# Substitutions in a nanobody modelled against the ribonuclease VapC

The target, VapC from Nitrospirillum amazonense (possibly one domain of it): MLTARRLYVDANIIIYFFKAGGVLQQKAIEAFSYAQANRIPLITSELTVAECLFGPHKAGNQALVEGYRQLFHELGIFQLVPIKLQTIEAAARLGAHHQIKLMDALHVATAIEAGCDSLLTNDLKIRAGVDVQIIQFSGL

The starting binder, a 116-residue nanobody: EVQLVESGGGQVETGGSLRLSCQASGSTSSIYIMAWFRQRPGKEREFVATIIWGSGVATYGSSVKGRFTISRDNAKSTVYLQMNSLKPEDTAVYYCYALTRYGPSWGQGTQVTVSS

The predicted pose of the binder on its target:
Amino acid sequence: MLTARRLYVDANIIIYFFKAGGVLQQKAIEAFSYAQANRIPLITSELTVAECLFGPHKAGNQALVEGYRQLFHELGIFQLVPIKLQTIEAAARLGAHHQIKLMDALHVATAIEAGCDSLLTNDLKIRAGVDVQIIQFSGL
Amino acid sequence: EVQLVESGGGQVETGGSLRLSCQASGSTSSIYIMAWFRQRPGKEREFVATIIWGSGVATYGSSVKGRFTISRDNAKSTVYLQMNSLKPEDTAVYYCYALTRYGPSWGQGTQVTVSS
């Protein structure tokens, strides 16, 4: 059960939503449905858009590219937040301080800037001790 | 792939109601989200309502919230749009949409006309 007030979702969880079958996909569907039913805003960033589109573009899968675009821009499920230079600089400091990979630090910094109290991830390398509660997707 | 066929459009007076249906066929087990969009005369296509297929949980555009209800019947692979308290500005072609594991699928649209 998600106890979040504003939930930041990293790219891997959204990619699981699109993957065929399996426990990861079902859990992603359930998490998004629970948030929507309880009016918990689902927040992600412009960086997530790039992460989701990269694979489909490499594969030449234009249908899936369009599907992700509509998911982010037209279906009203996610709120996209921009990545500002200020947030990028904060991510560099935060990542160095907490020994977090730069991409993960960008997500964490963006979640903080967007006022998220929680970040949903399946990356066990993101450590507790940042200003946002880390919710491990695998623990759901 | 998924094919979508809309029905239920037509003419109605201001304040009236209509119920749109959209039946999906083909690879319907691949559907994750169904939605309704509309295109008003001279306007770009806009979001109306979304439903997460497995759970039935819905989201609405601000212009229709409180007046329209999206619902689904998984056994019939069908999504519905109940449109109440219709206004002339609701006049549009309404399109059914499905987001599937293979990408998006669109219906051909059904006309709704609300007369004053």

## The site

Every structure and binding outcome here came from computational prediction, with nothing measured. Numbering is sequential along each chain, rather than by an antibody scheme.

The site was mostly helical, with a hydrophobic patch formed by target Phe17, Phe18, Leu71 and Leu75 and polar residues such as Gln25, Ser33, Gln36 and Gln70 around it. All three binder CDRs made contact. In the framework, binder Phe37 and Phe47 rested against target Leu75, and binder Arg45 formed a salt bridge with target Glu74.

Each variant was built on, and compared with, the best design so far, called the parent.

## CDR3 and CDR2 along the rim

Y97L/Y102H, applied to the starting design, yielded a much looser predicted binder. In CDR3, Tyr97 had hydrogen-bonded to target Gln70 and packed against Leu75, while binder Tyr102 only grazed target Ala63 and Leu64. Leucine has neither tyrosine's hydroxyl nor its reach, making position 97 the likelier culprit, but the variant had no reliable pose to check.

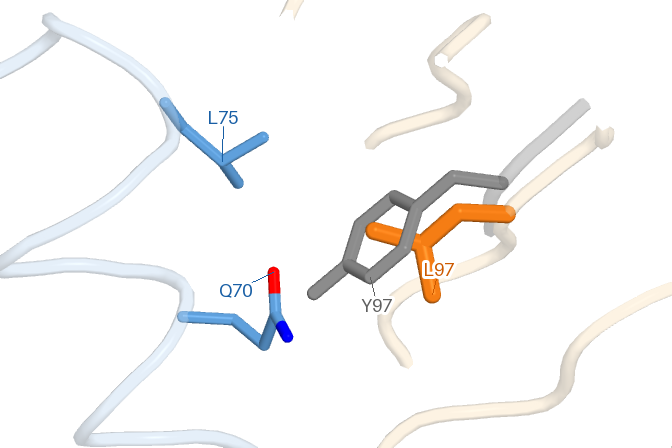
Y97L beside target Gln70 and Leu75, with the old side chain gray, the new one orange and target residues blue. Dashes in these pictures mark polar contacts in a single prediction; the discussion ignores those that don't recur across predictions.

Carrying T59L/P104N, the binder formed a far weaker modelled interaction than the parent. Thr59 in CDR2 had hydrogen-bonded to target Gln36, and Pro104 in CDR3 had lain against target Glu66, Gly67 and Gln70. No dependable pose emerged. Leucine cannot make that hydrogen bond and asparagine lacks proline's rigid ring, so either could have contributed.

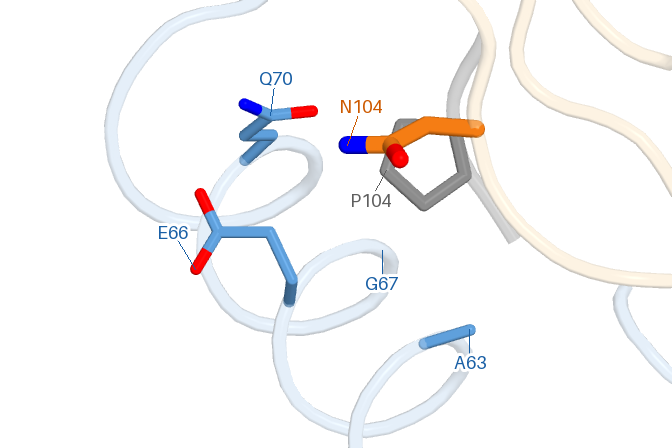
P104N, laid onto the parent's pose, near target Ala63, Glu66, Gly67 and Gln70.

Computationally, T50Y/R101A bound very unfavorably compared with the parent. In CDR2, Tyr50 traded threonine's hydrogen bond to the target Leu75 backbone for one to Gln36, also packing on Leu75 and Ile77. In CDR3, Ala101 lost arginine's contact with target Ala20. Binder Tyr32 and Phe47 lost packing and Tyr97 lost its hydrogen bond, suggesting that the bulky tyrosine may have displaced the binder.

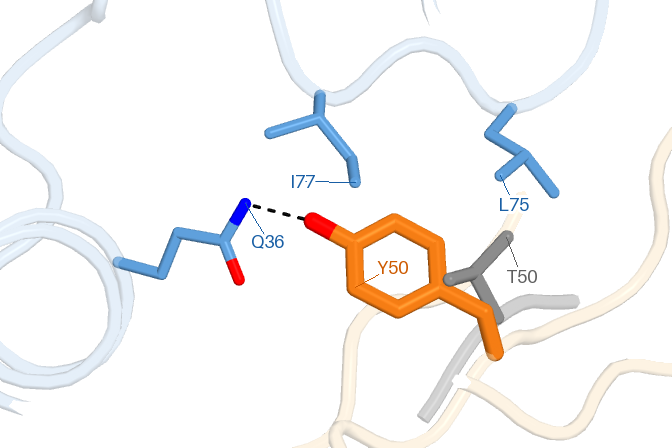
T50Y among target Gln36, Leu75 and Ile77.

V57L alone yielded a much looser predicted binder. This CDR2 leucine kept valine's contacts with target Gln36 and Ala37 and added Ser33. However, binder Ile52 came off that serine, and binder Tyr32 and Arg101 came off target Phe17 and Ala20. The longer side chain probably nudged the binder out of its seat.

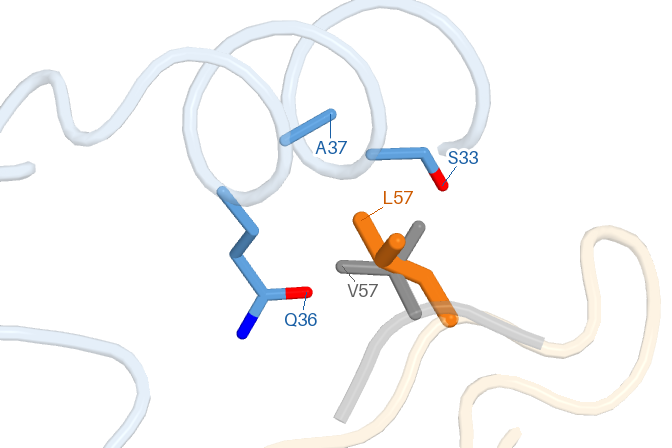
V57L against target Ser33, Gln36 and Ala37.

## CDR1 and the target's Phe17

With I33L/R101I, the modelled interaction was far weaker than the parent's, and the binder found no convincing pose. Ile33 in CDR1 had bridged target Phe17 and Leu75, while binder Arg101 had touched target Ala20. Leucine branches at a different carbon and isoleucine removes arginine's charge and length, but their effects could not be separated here.

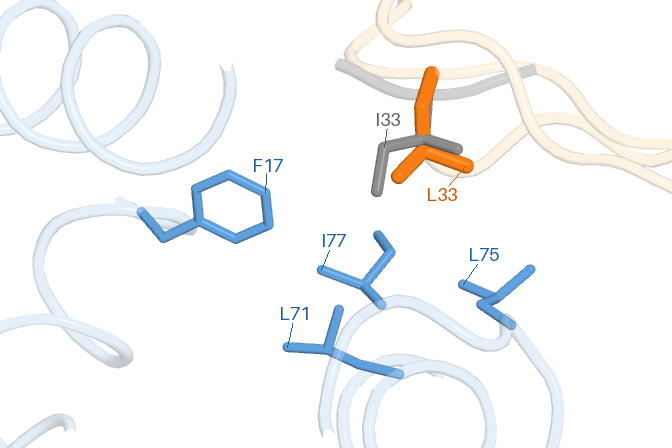
I33L near target Phe17, Leu71, Leu75 and Ile77.

Computationally, Y32F bound less favorably than the parent. Without its hydroxyl, this CDR1 residue lost the hydrogen bond to target Gln25 and the packing on Phe17, though it still touched Phe18 and Gln25. Binder Phe47 gained target Gly76, but the Arg45 salt bridge disappeared. A polar tip seemed useful at this edge of the patch.

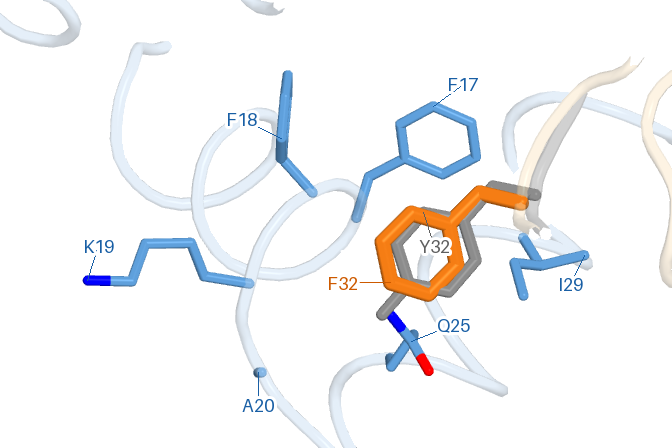
Y32F with target Phe17, Phe18, Gln25, Ile29 and neighbors.

Y32F/I52V yielded a much looser predicted binder, with no trustworthy pose. Besides removing the same hydroxyl, it shortened the CDR2 residue that had packed on target Ser33. Since Y32F alone had cost less, the smaller valine probably added to the damage.

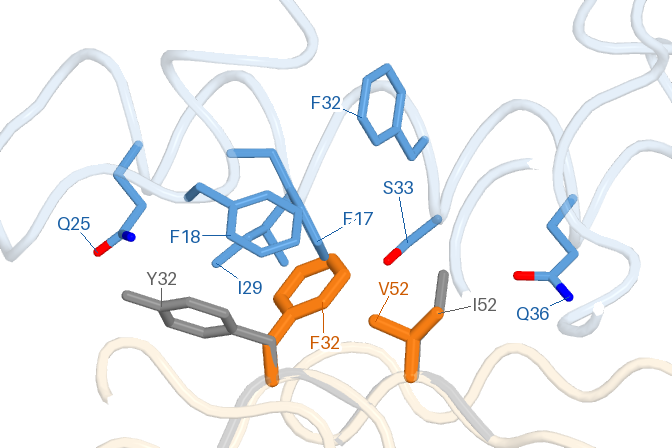
Y32F/I52V, laid onto the parent's pose, near target Phe17, Gln25 and Ser33.

## CDR2 and the target's Ser33 helix

Carrying I52F/T59K, the binder formed a stronger modelled interaction, and this variant became the parent. Where Ile52 had touched only target Ser33, the phenylalanine also covered Phe32, Gln36 and Ile77. Binder Lys59 gave up threonine's hydrogen bond to target Gln36, instead packing on Gln36 and Gly76 and hydrogen-bonding to the Gly76 backbone. Binder Tyr32 also gained target Ile29. The ring plausibly filled spare hydrophobic space while lysine reached a backbone carbonyl, though neither was tested alone.

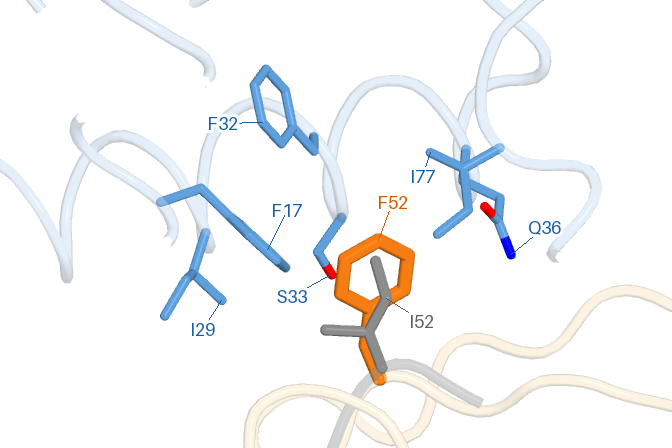
I52F with target Phe32, Ser33, Gln36, Ile77 and neighbors.

Computationally, F52G/S55Y bound far less favorably than this new parent. With no side chain, binder Gly52 made no lasting contact. Nearby in CDR2, Tyr55 packed on target Glu30 and Ser33 but lacked serine's hydrogen bond to Ser33. Binder Lys59 and Arg101 also lost packing. A ring at 55 apparently could not replace the one at 52.

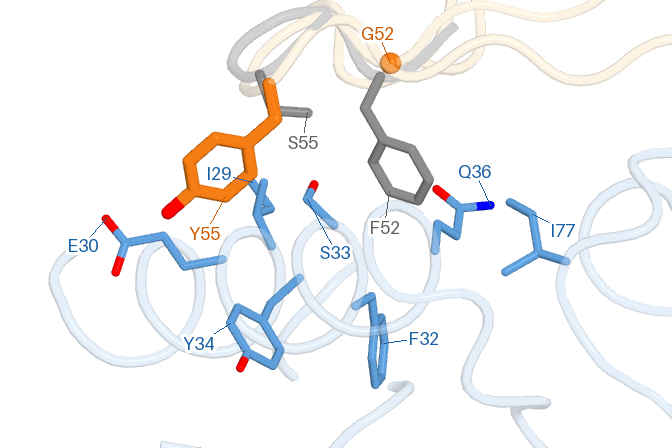
F52G/S55Y near target Glu30, Phe32, Ser33, Gln36 and Ile77.

## The hydrophobic center and its surroundings

I33V/P104I yielded a much looser predicted binder that could not be placed with confidence. Binder Ile33 had been packing on target Phe17, Leu75 and Ile77, and valine would reach less far. Binder Pro104 had sat over target Gly67, where its compact ring may have fitted better than a branched chain. Either change could have been responsible.

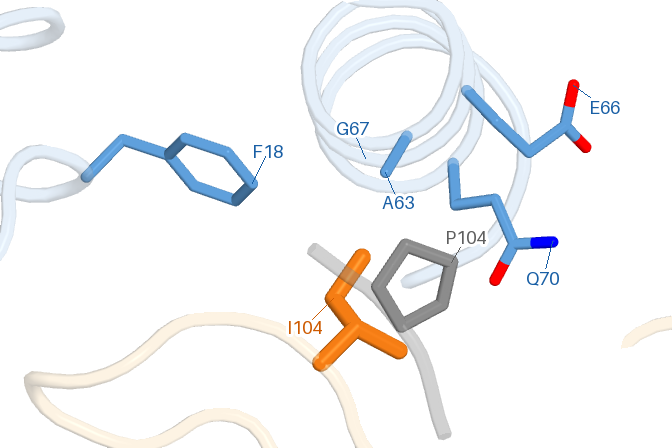
P104I near target Phe18, Ala63, Glu66, Gly67 and Gln70.

Carrying K59Y/L99E, the binder formed a far weaker modelled interaction and had no reliable pose. Leu99 in CDR3 had nestled among target Phe17, Phe18, Gly67 and Leu71, where burying a carboxylate should be costly. The variant also removed the lysine that bonded to the target Gly76 backbone, so glutamate cannot take all the blame.

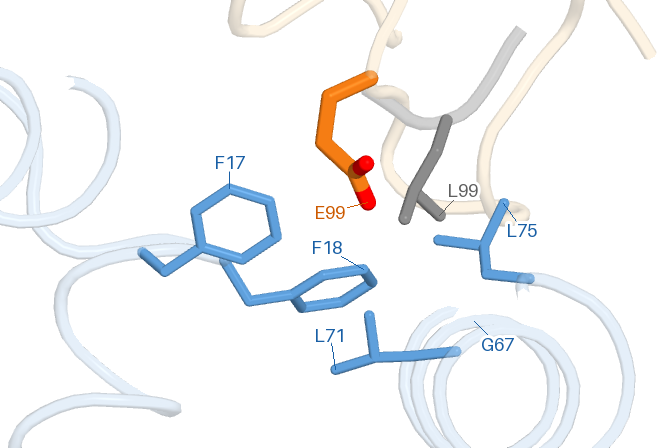
L99E among target Phe17, Phe18, Gly67, Leu71 and Leu75.

Computationally, I33L on its own bound less favorably than the parent. Leucine kept target Leu75 but lost Phe17 and Ile77, and binder Arg101 slipped off target Ala20. Because the two side chains are isomers, shape probably mattered here more than hydrophobicity.

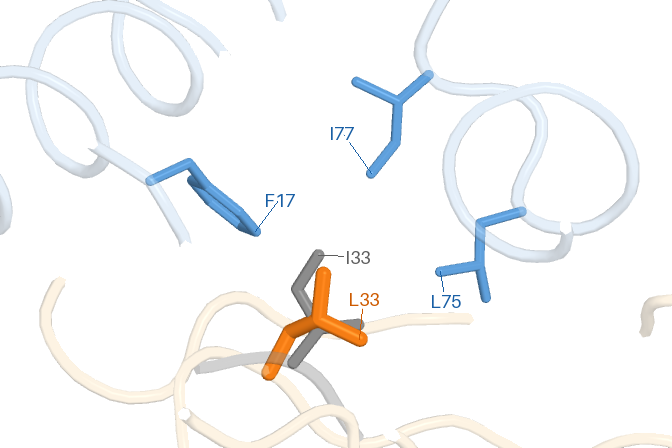
I33L beside target Phe17, Leu75 and Ile77.

## The Gln25 edge and neighboring loops

Y32R yielded a tighter predicted binder and became the parent. Tyrosine had packed on target Phe17, Phe18, Gln25 and Ile29 and hydrogen-bonded to Gln25. Arginine packed on just Phe17 and Gln25, but hydrogen-bonded to the backbone of Phe17 and Lys19. Its guanidinium likely suited the carbonyls exposed where that helix ends, consistent with the preference for a polar tip suggested by Y32F.

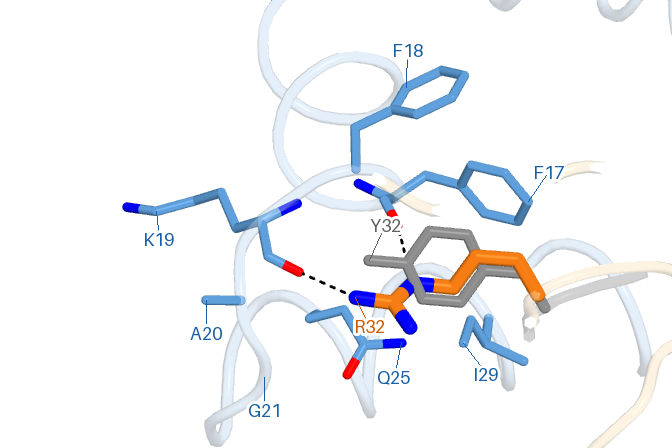
Y32R with target Phe17, Lys19, Gln25 and neighbors.

With T100S, the modelled interaction roughly matched that of the parent, which was kept. Both threonine and serine at this CDR3 position merely brushed target Phe18, so the missing methyl group had probably contributed little.

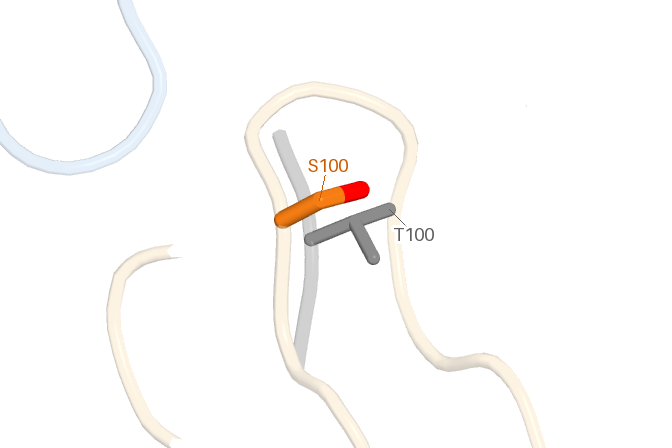
T100S, with no target residue close enough to be drawn.

Computationally, I33F/F52L bound very unfavorably compared with the parent. Binder Phe33 extended beyond target Phe17 to Leu71, Leu75 and Ile77. Binder Leu52 kept target Ser33 and gained Phe17 but lost Phe32 and Ile77, while binder Thr50 lost its packing on target Leu75. Moving the ring from 52 to 33 may have crowded the center while underfilling the space beside it.

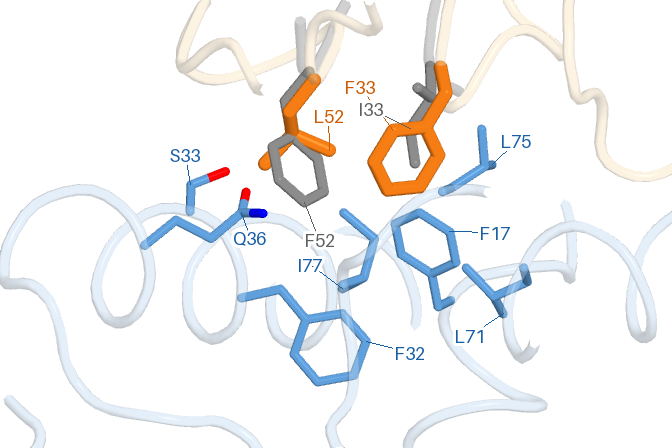
I33F/F52L with target Phe17, Phe32, Ser33, Leu71, Leu75 and Ile77.

S55T/R101D yielded a tighter predicted binder and was carried forward. Binder Thr55 kept the hydrogen bond to target Ser33 and added packing there. Binder Asp101 retained target Ala20, lost Phe18 and gained a hydrogen bond to Gln25. Binder Leu99 picked up target Phe17, while Arg32 lost its backbone hydrogen bonds, so those were apparently dispensable. Threonine's methyl and aspartate's ability to accept a hydrogen bond could each have helped.

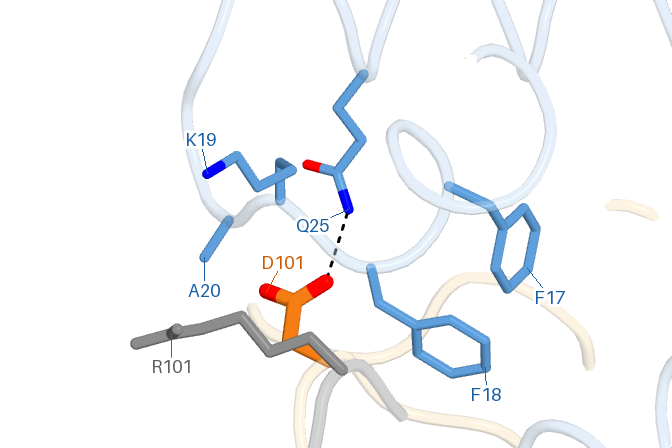
R101D near target Phe17, Phe18, Lys19, Ala20 and Gln25.

Carrying R32E/A35F, the binder formed a far weaker modelled interaction, with no dependable pose. Binder Arg32 had lain along target Phe17, Gln25 and Ile29, and Ala35, also in CDR1, had only grazed target Leu75. Glutamate may have been repelled by nearby carbonyls or binder Asp101, or phenylalanine may have lacked room.

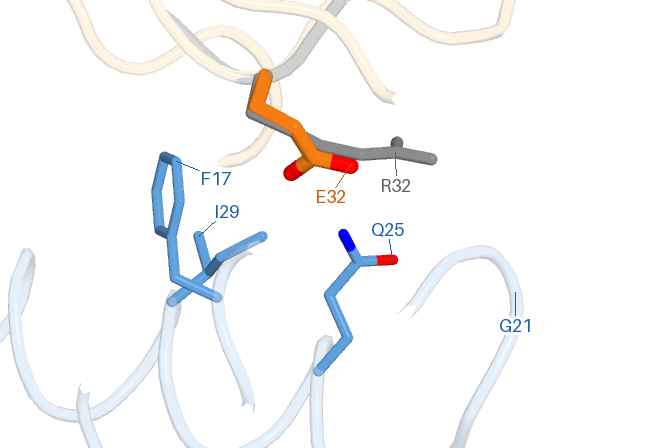
R32E, laid onto the parent's pose, near target Phe17, Gly21, Gln25 and Ile29.

## The interface as a whole

The best design overall carried Y32R/I52F/S55T/T59K/R101D. It had a confidently modelled interface and was predicted to bind far better than the starting design.

Its sequence: EVQLVESGGGQVETGGSLRLSCQASGSTSSIRIMAWFRQRPGKEREFVATIFWGTGVAKYGSSVKGRFTISRDNAKSTVYLQMNSLKPEDTAVYYCYALTDYGPSWGQGTQVTVSS

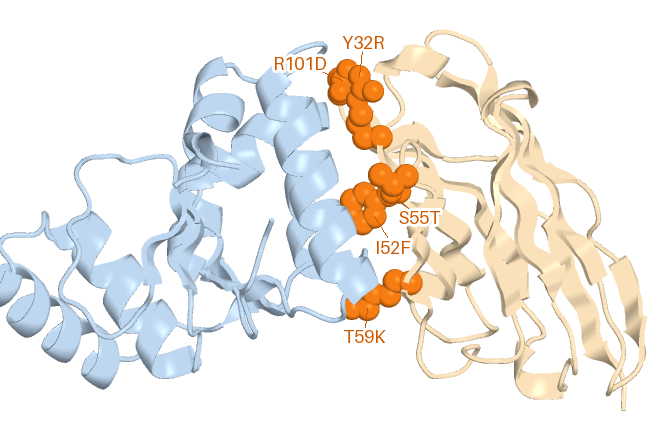
The whole final complex, with the target pale blue, the binder pale orange and side chains that differ from the start as orange spheres.

The predictions favored closely fitted hydrophobic side chains in the center: binder Ile33 across target Phe17 and Leu75, Leu99 against target Phe17, Phe18 and Leu71, and an aromatic ring at binder 52 against target Phe32 and Ile77. Binder Phe37, Arg45, Thr50, Tyr97 and Pro104 stayed in place along the target stretch from Glu66 to Leu75, though none was changed alone.

At the rim, they favored polar side chains of suitable reach: arginine at binder 32 and aspartate at 101 near target Gln25, threonine at 55 for target Ser33, and lysine at 59 for the target Gly76 backbone. Of these, only the arginine was isolated as a gain. Binder 100 tolerated serine.

The clearest things to avoid were leucine at binder 57 or 33 and phenylalanine at 32. Paired substitutions also argued, less firmly, against shrinking 52, adding bulk at 35 or 50, and placing a negative charge at 32 or 99. Extra contacts at one position were a poor guide whenever the rest of the modelled interface loosened.